Mutating a nanobody against an Mrr-like N-terminal domain

The target is a restriction system protein Mrr-like N-terminal domain-containing protein from Candidatus Muproteobacteria.

Target sequence: MNERRFVKQYAKSLSGGPKKFVAILAYLAKGDTSKEVSLNEIEQLWNRTSSKALLGMKFNRFFPTTAKEHGWVNSRKRGLYSLDRSWKDIFSND

Starting nanobody, numbered sequentially along the chain: EVQLVESGGGLVQPGGSLRLSCAASGRTSSLVAMAWFRQAPGQEREFVAGIALMINLTLYADSVRGRFTNSRDNSKNTLYLQMNSLRAEDTAVYYCAAAEKYSRRKQYSPSGYDYWGQGTLVTVSS

Co-folded model of the target and the binder:
Amino acid sequence: MNERRFVKQYAKSLSGGPKKFVAILAYLAKGDTSKEVSLNEIEQLWNRTSSKALLGMKFNRFFPTTAKEHGWVNSRKRGLYSLDRSWKDIFSND
Amino acid sequence: EVQLVESGGGLVQPGGSLRLSCAASGRTSSLVAMAWFRQAPGQEREFVAGIALMINLTLYADSVRGRFTNSRDNSKNTLYLQMNSLRAEDTAVYYCAAAEKYSRRKQYSPSGYDYWGQGTLVTVSS
Repeated sequence: MNERRFVKQYAKSLSGGPKKFVAILAYLAKGDTSKEVSLNEIEQLWNRTSSKALLGMKFNRFFPTTAKEHGWVNSRKRGLYSLDRSWKDIFSND
Repeated sequence: EVQLVESGGGLVQPGGSLRLSCAASGRTSSLVAMAWFRQAPGQEREFVAGIALMINLTLYADSVRGRFTNSRDNSKNTLYLQMNSLRAEDTAVYYCAAAEKYSRRKQYSPSGYDYWGQGTLVTVSS
């Protein structure tokens, strides 16, 4: 149940898929910028929580790309993502 | 349903350090946010530091950034505030607060929090 509560409390209200992607990564990494998380694991959590009452959108392959372009996440190896130190900025534009 | 108990306050000289603790008990699994606020005589409670528990997002008031550090012990539901380089203006009663619902709009305001401790006094005096 924790992932549904996480989505309702933190991710649902974020504007746009890229920020929601970063929030899910933060949840799985427990905020640890040194931890790498597989894209598959992020996408599976997304798919379990994509309903209208939760994330409210389907996963889109451009969300990780856009998050990288903003500098919120890093990917040094294909299919693995980690939080950048700036990741907390996803919460500052609301 | 949730009780918060602060400890660790005391008298300290400027430049000194203190570590505050906030022990949460009761239905703590429902909590999503915790914070420290402080209140000096004649002032309103002001935000000091906070944490979004499920993602370990730590937030700090500008006046304490770089000097104070939030941390927690997941096994005991205890929030710590390490206060270094203390100044006279840090003198206040420090309150622990917790919320079952995260509000980005109210996270810096007392109104964003459901549960409160009784406070612990910190006095910074030469």

All structures and binding outcomes here are computer predictions, and none comes from an experiment.

What does Met54Leu + Ile55Leu do to the starting nanobody, our first template? In CDR2, Met54 lies against the target's Asn2, Arg5, Phe6, Tyr10 and Tyr27, and Ile55 sits among its Phe6, Tyr10, Ala26, Tyr27, Trp87 and Phe91.

Result: Computed binding goes down sharply, and the mutant cannot be placed reliably. Leucine keeps both positions hydrophobic, so this aromatic surface probably demands a particular shape too.

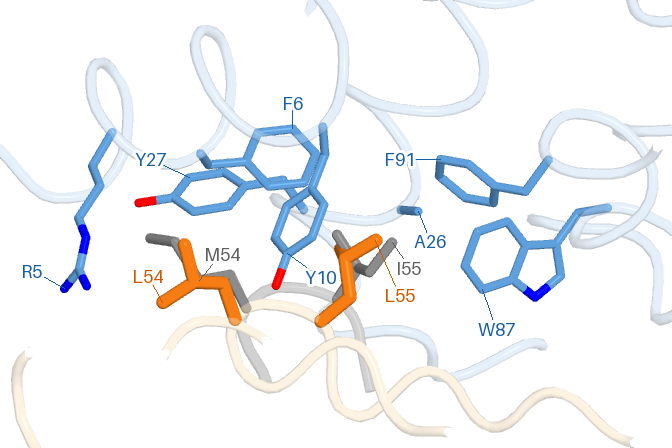
Ile55Leu and Met54Leu near target Phe6, Tyr10 and Trp87, with old side chains gray, new ones orange and target residues blue. In every panel, a dashed line is a polar contact in that particular model; the text counts only contacts that most of the models share.

How does Ala52Thr + Ile55Leu + Thr58Ala fare, all in CDR2? Ala52 touches the target's Tyr10, Ile55 occupies the aromatic patch, and Thr58 hydrogen bonds to the target's Lys88.

Result: The calculation strongly disfavors it and finds no dependable pose. Ile55Leu recurs, which makes it a suspect, though it is not tested alone.

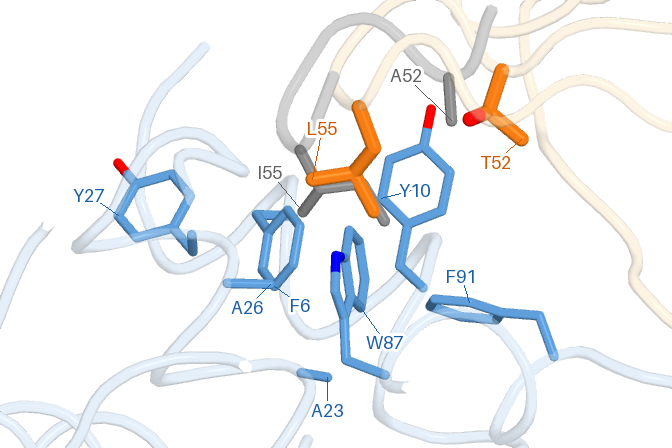
Ile55Leu and Ala52Thr with target Phe6, Tyr10, Tyr27 and Trp87.

What about Ser29Tyr + Leu31Ile + Leu53Phe? In CDR1, Ser29 makes a backbone hydrogen bond with the target's Arg5, which Leu31 grazes. Leu53 in CDR2 makes one with the target's Tyr10.

Result: It ranks far lower, with its position uncertain. Backbone bonds depend on loop shape, which the added rings may disturb.

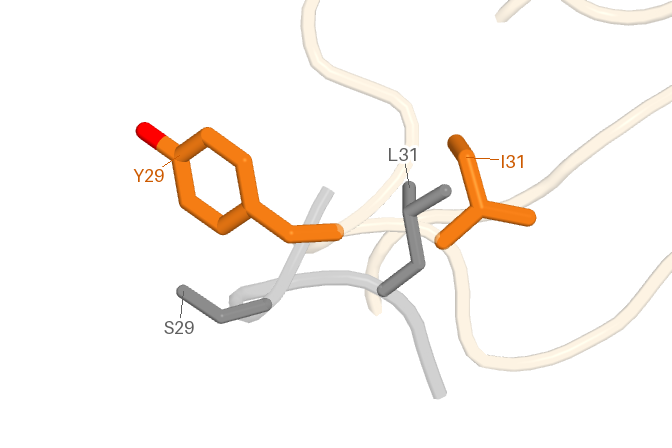
Ser29Tyr and Leu31Ile, with no target residue near enough to draw.

What follows from Leu31Gly + Arg104Asn? Leu31 only brushes the target's Arg5, while Arg104 in CDR3 rests on the target's Phe91 and hydrogen bonds to its backbone.

Result: The modelled interface deteriorates badly, leaving no trustworthy pose. Glycine may loosen CDR1, or asparagine may fall short of Phe91.

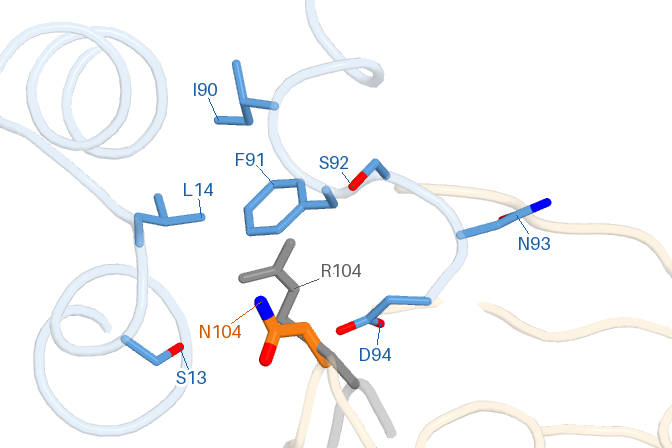
Arg104Asn beside target Leu14, Phe91 and Asp94.

Does Ser29Asp alone make a difference? It puts a negative charge where serine makes a backbone hydrogen bond with the target's Arg5.

Result: Computed binding is essentially unchanged, and the template stays. Asp29 keeps the bond and forms no salt bridge, so its side chain seems to add little.

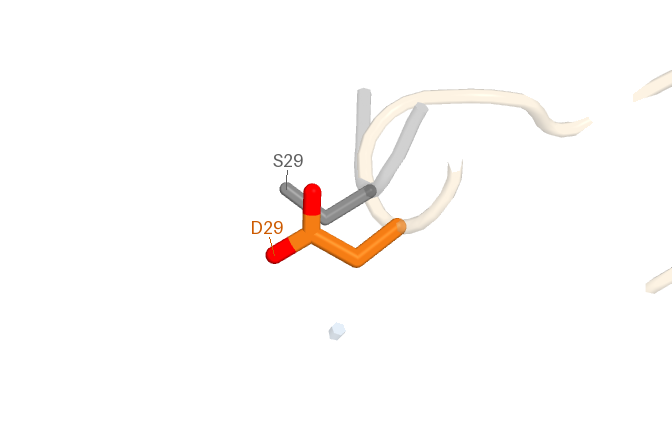
Ser29Asp, with no target residue within drawing range.

And Arg105Lys? This CDR3 arginine has no persistent contact with the target.

Result: The mutant ranks about level and is not adopted. Lysine also makes no lasting contact and preserves the charge, which probably explains the indifference.

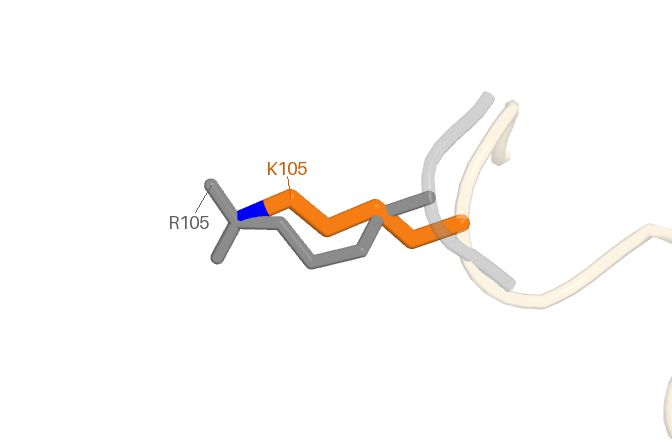
Arg105Lys, without any target residue close enough to show.

How does the calculation treat Met54Ile + Leu57Trp + Arg104Phe? Met54 spans the target's Phe6, Tyr10 and Tyr27, Leu57 in CDR2 leans on its Trp87, Lys88 and Phe91, and Arg104 also meets that Phe91.

Result: It is heavily disfavored, and no pose is convincing. Branched isoleucine may fit poorly, or the new rings may crowd each other around Phe91.

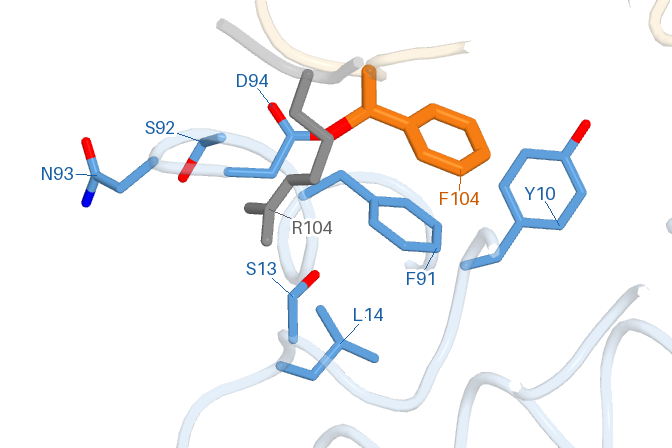
Arg104Phe with target Tyr10, Leu14, Phe91 and Asp94.

Where does Ala33Asn + Thr58Ile land? Ala33 in CDR1 has no steady partner on the target, and Thr58 hydrogen bonds to the target's Lys88.

Result: It ranks higher and becomes the template. Asn33 makes no steady contact, and Ile58 merely skims Lys88. The binder's Tyr102 gains packing against the target's Phe91, while its Asn56 loses a hydrogen bond to the backbone of the target's Lys30. The loops may have settled differently, but neither mutation can be credited separately.

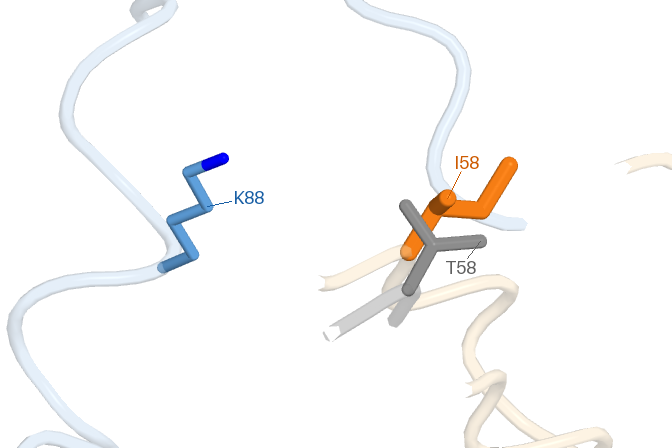
Thr58Ile next to target Lys88.

What happens with Ile55Ser? Besides sitting in the aromatic patch, Ile55 has a backbone-to-backbone hydrogen bond with the target's Gly31.

Result: Computed binding plunges, and the pose becomes unreliable. This single mutation shows that position 55 matters. Serine can offer the same backbone, so the likely loss is the hydrophobic bulk that fills the patch.

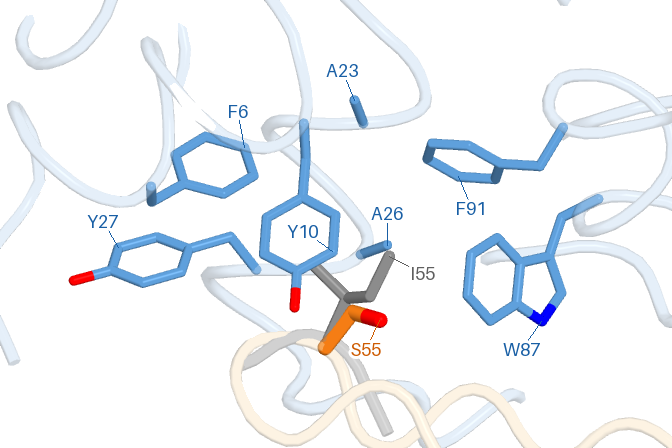
Ile55Ser laid onto the template's pose, among target Phe6, Tyr10, Trp87 and Phe91.

What does Ser30Asp bring to CDR1? In the current template, Ser30 makes a backbone hydrogen bond with the target's Arg5.

Result: The modelled interface improves, and this mutant is the new template. Asp30 keeps the bond, the binder's Met54 gains contact with Arg5, and its Arg104 now lies against the target's Leu14. A negative charge near Arg5 may help, although no salt bridge appears and aspartate at position 29 was neutral, so the contacts explain this only partly.

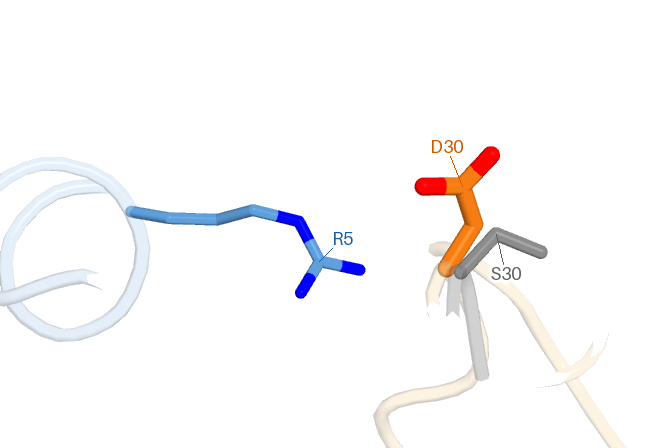
Ser30Asp beside target Arg5.

How about Leu31Tyr + Met54Phe + Arg104Ile? Leu31 lightly touches the target's Met1 and Arg5, and Met54 meets these along with its Phe6 and Tyr10. Arg104 hydrogen bonds to the target's Ser13, rests on its Leu14 and Phe91, and forms a salt bridge with its Asp94.

Result: The mutant ranks much lower and has no credible placement. A rigid ring may not follow the surface as methionine does, and isoleucine gives up arginine's polar bonds. The causes cannot be separated.

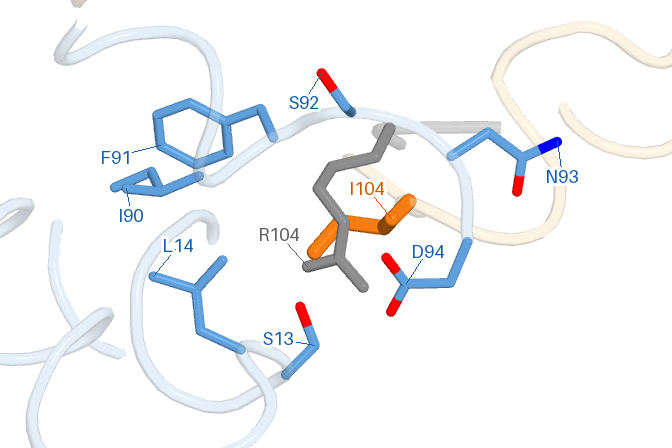
Arg104Ile with target Ser13, Leu14, Phe91 and Asp94.

What comes of Ser29Asp + Val32Tyr + Arg104Pro? Ser29 has its backbone bond with the target's Arg5. Val32 in CDR1 touches the target's Gln9 and makes a backbone hydrogen bond with its Tyr10. Arg104 engages the target's Ser13, Leu14, Phe91 and Asp94.

Result: The calculation favors it, and all three mutations enter the template. Asp29 and Tyr32 keep the backbone bonds, and Tyr32 also hydrogen bonds to Arg5 and lies across Arg5, Gln9 and Tyr10. The binder's Leu53 and Met54 gain backbone bonds with Tyr10, and Met54 reaches the target's Tyr27.

Pro104 retains just the Phe91 packing, while the binder's Glu100 and Gln107 lose hydrogen bonds to Gln9 and Phe91, respectively. Arginine's polar bonds are thus dispensable here. Since Ser29Asp was neutral earlier, tyrosine's broader contact or proline's stiffness plausibly helps, but neither is isolated.

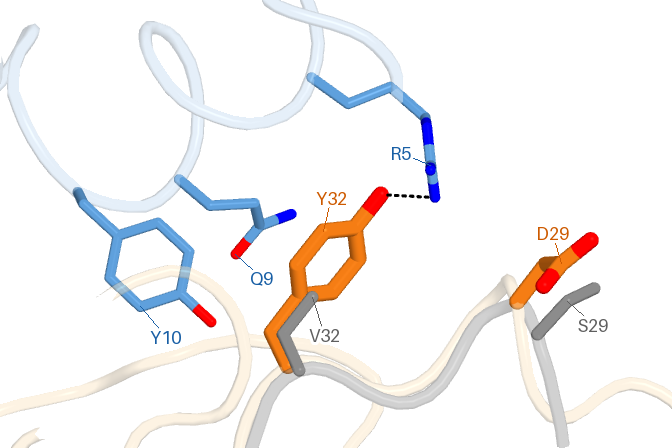
Val32Tyr and Ser29Asp with target Arg5, Gln9 and Tyr10.

What is the effect of Tyr32Phe + Tyr102Thr? Tyr32 covers the target's Arg5, Gln9 and Tyr10, hydrogen bonding to Arg5. Tyr102 in CDR3 lies against the target's Tyr10 and Phe91 and makes a backbone bond with its Gln9.

Result: Computed binding goes down steeply. Phe32 touches the target's Arg5, Phe6 and Gln9 without hydrogen bonding, and Thr102 keeps its backbone bond but loses the packing. The binder's Asp29, Leu53 and Met54 lose backbone bonds, while its Asp30 and Glu100 gain them with Arg5 and its Asn33 bonds to Tyr10. The missing hydroxyl, the missing ring or both may unsettle the fit.

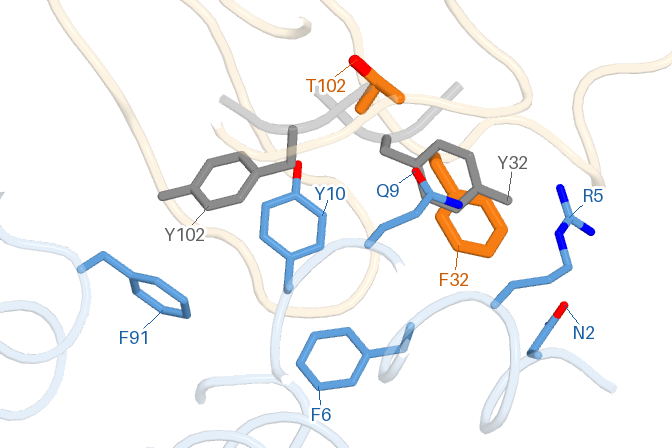
Tyr32Phe and Tyr102Thr with target Arg5, Gln9, Tyr10 and Phe91.

How is CDR2 affected by Met54Leu + Ile55Met + Leu57His? Met54 now touches the target's Asn2, Phe6, Tyr10 and Tyr27, Ile55 fills the aromatic patch, and Leu57 covers the target's Trp87, Lys88 and Phe91.

Result: The modelled interface deteriorates severely, and no pose can be trusted. Reshaping the hydrophobic side chains while adding a more polar ring probably spoils their joint fit.

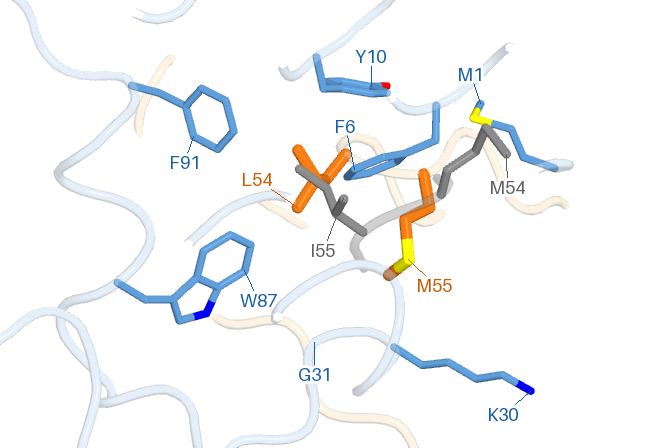
Ile55Met and Met54Leu near target Phe6, Tyr10, Trp87 and Phe91.

What should we expect from Asp29Phe + Tyr32Val + Met54Phe? Asp29 has a backbone bond with the target's Arg5, Tyr32 spans its Arg5, Gln9 and Tyr10, and Met54 rests on its Phe6, Tyr10 and Tyr27.

Result: It is strongly disfavored, with no settled placement. Valine at 32 supported a pose in earlier templates, so the phenylalanines are the likelier cause of that loss.

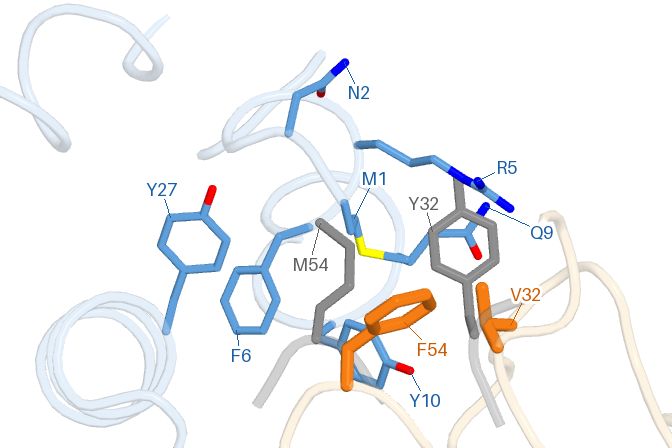
Met54Phe and Tyr32Val with target Arg5, Phe6, Gln9, Tyr10 and Tyr27.

Now what of Met54Ile + Ile55Trp? The two original residues share the target's Phe6, Tyr10 and Tyr27, with Ile55 extending to its Ala26, Trp87 and Phe91.

Result: This one ranks far below the template, its pose in doubt. Tryptophan may be too large for a space that suits isoleucine, though the change at 54 could also be responsible.

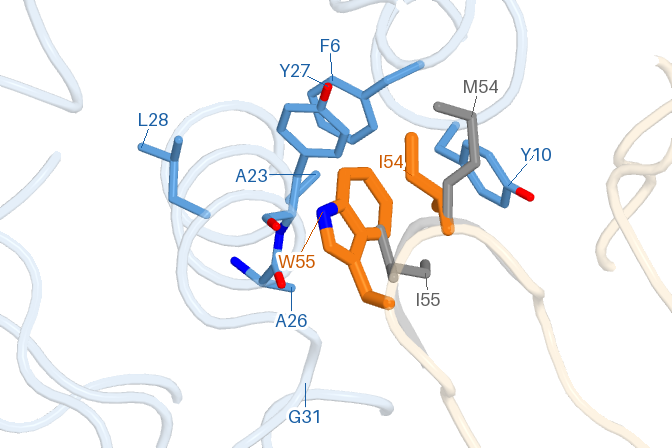
Ile55Trp and Met54Ile laid onto the template's pose, near target Phe6, Tyr10, Ala26 and Tyr27.

How does Tyr32Leu + Arg105Ala compare? Tyr32 hydrogen bonds to the target's Arg5 and packs against its Gln9 and Tyr10, while Arg105 now touches the target's Asp94.

Result: Computed binding drops a long way. Leu32 keeps contact with Arg5 and Gln9 and the backbone bond with Tyr10, but loses the Arg5 hydrogen bond and the Tyr10 packing. Ala105 has no steady contact. Backbone bonds to Arg5 pass from the binder's Asp29 to its Asp30 and Glu100, its Leu53 loses the Tyr10 bond, and its Pro104 leaves the target's Phe91. The resemblance to the Phe32 mutant suggests that tyrosine holds this arrangement together, though losing Arg105 may contribute.

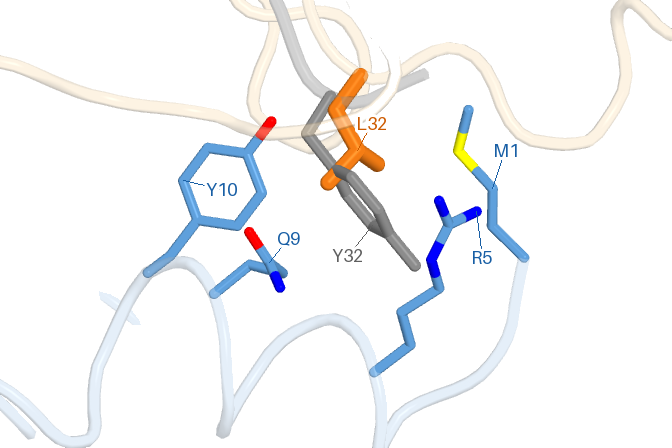
Tyr32Leu with target Met1, Arg5, Gln9 and Tyr10.

And what does Tyr32His + Leu57Arg do? Tyr32 lies across the target's Arg5, Gln9 and Tyr10, and Leu57 against its Trp87, Lys88 and Phe91.

Result: The calculation disfavors it by a wide margin and gives no reliable pose. Histidine lacks tyrosine's reach, and arginine puts a positive charge beside Lys88, so either could be costly.

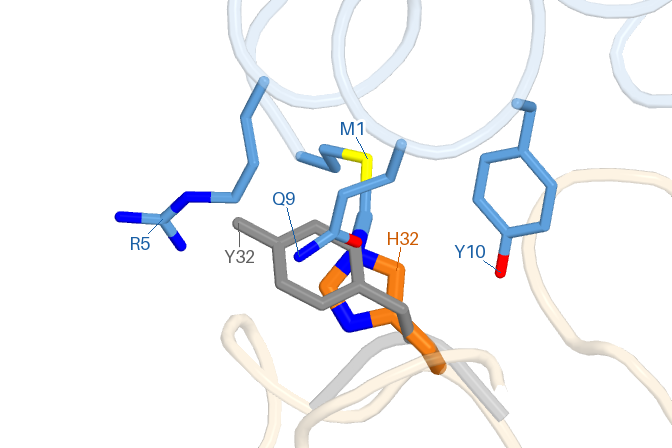
Tyr32His beside target Arg5, Gln9 and Tyr10.

The best design overall carries Ser29Asp + Ser30Asp + Val32Tyr + Ala33Asn + Thr58Ile + Arg104Pro. It ranks far higher than the starting nanobody, and its interface is predicted with confidence.

Final sequence: EVQLVESGGGLVQPGGSLRLSCAASGRTDDLYNMAWFRQAPGQEREFVAGIALMINLILYADSVRGRFTNSRDNSKNTLYLQMNSLRAEDTAVYYCAAAEKYSPRKQYSPSGYDYWGQGTLVTVSS

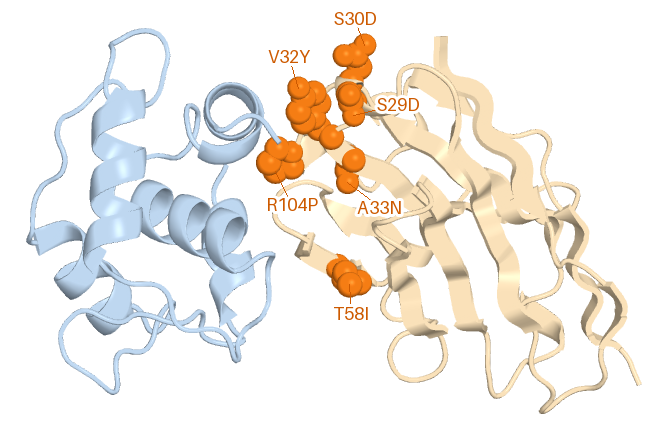
The whole final complex, with the target pale blue, the binder pale orange and side chains that differ from the start as orange spheres.

So what does this target want from a binder? The predictions favor a closely fitted hydrophobic CDR2 against the target's Phe6, Tyr10, Tyr27, Trp87 and Phe91: flexible methionine at 54, branched isoleucine at 55 and leucine at 57. Every mutant altering these ranks far lower, although only Ile55Ser is tested alone. Backbone hydrogen bonds support this core, with the binder's Leu53 and Met54 engaging the target's Tyr10, and its Ile55 and Asn56 the target's Gly31 and Lys30.

In CDR1, the predictions favor aspartate at 30 and a tyrosine at 32 that both packs and hydrogen bonds against the target's Arg5, while 29 accepts serine or aspartate. In CDR3, they favor keeping Tyr102 against the target's Tyr10 and Phe91, accommodate proline at 104, and suggest retaining a long basic side chain at 105 near the target's Asp94.

The calculations argue against a small polar residue at 55 and, less directly, against bulky rings at 54, 55 or 57, a positive charge at 57, and replacing either interface tyrosine. Here, even swapping hydrophobic side chains of similar size can cost a great deal of predicted binding.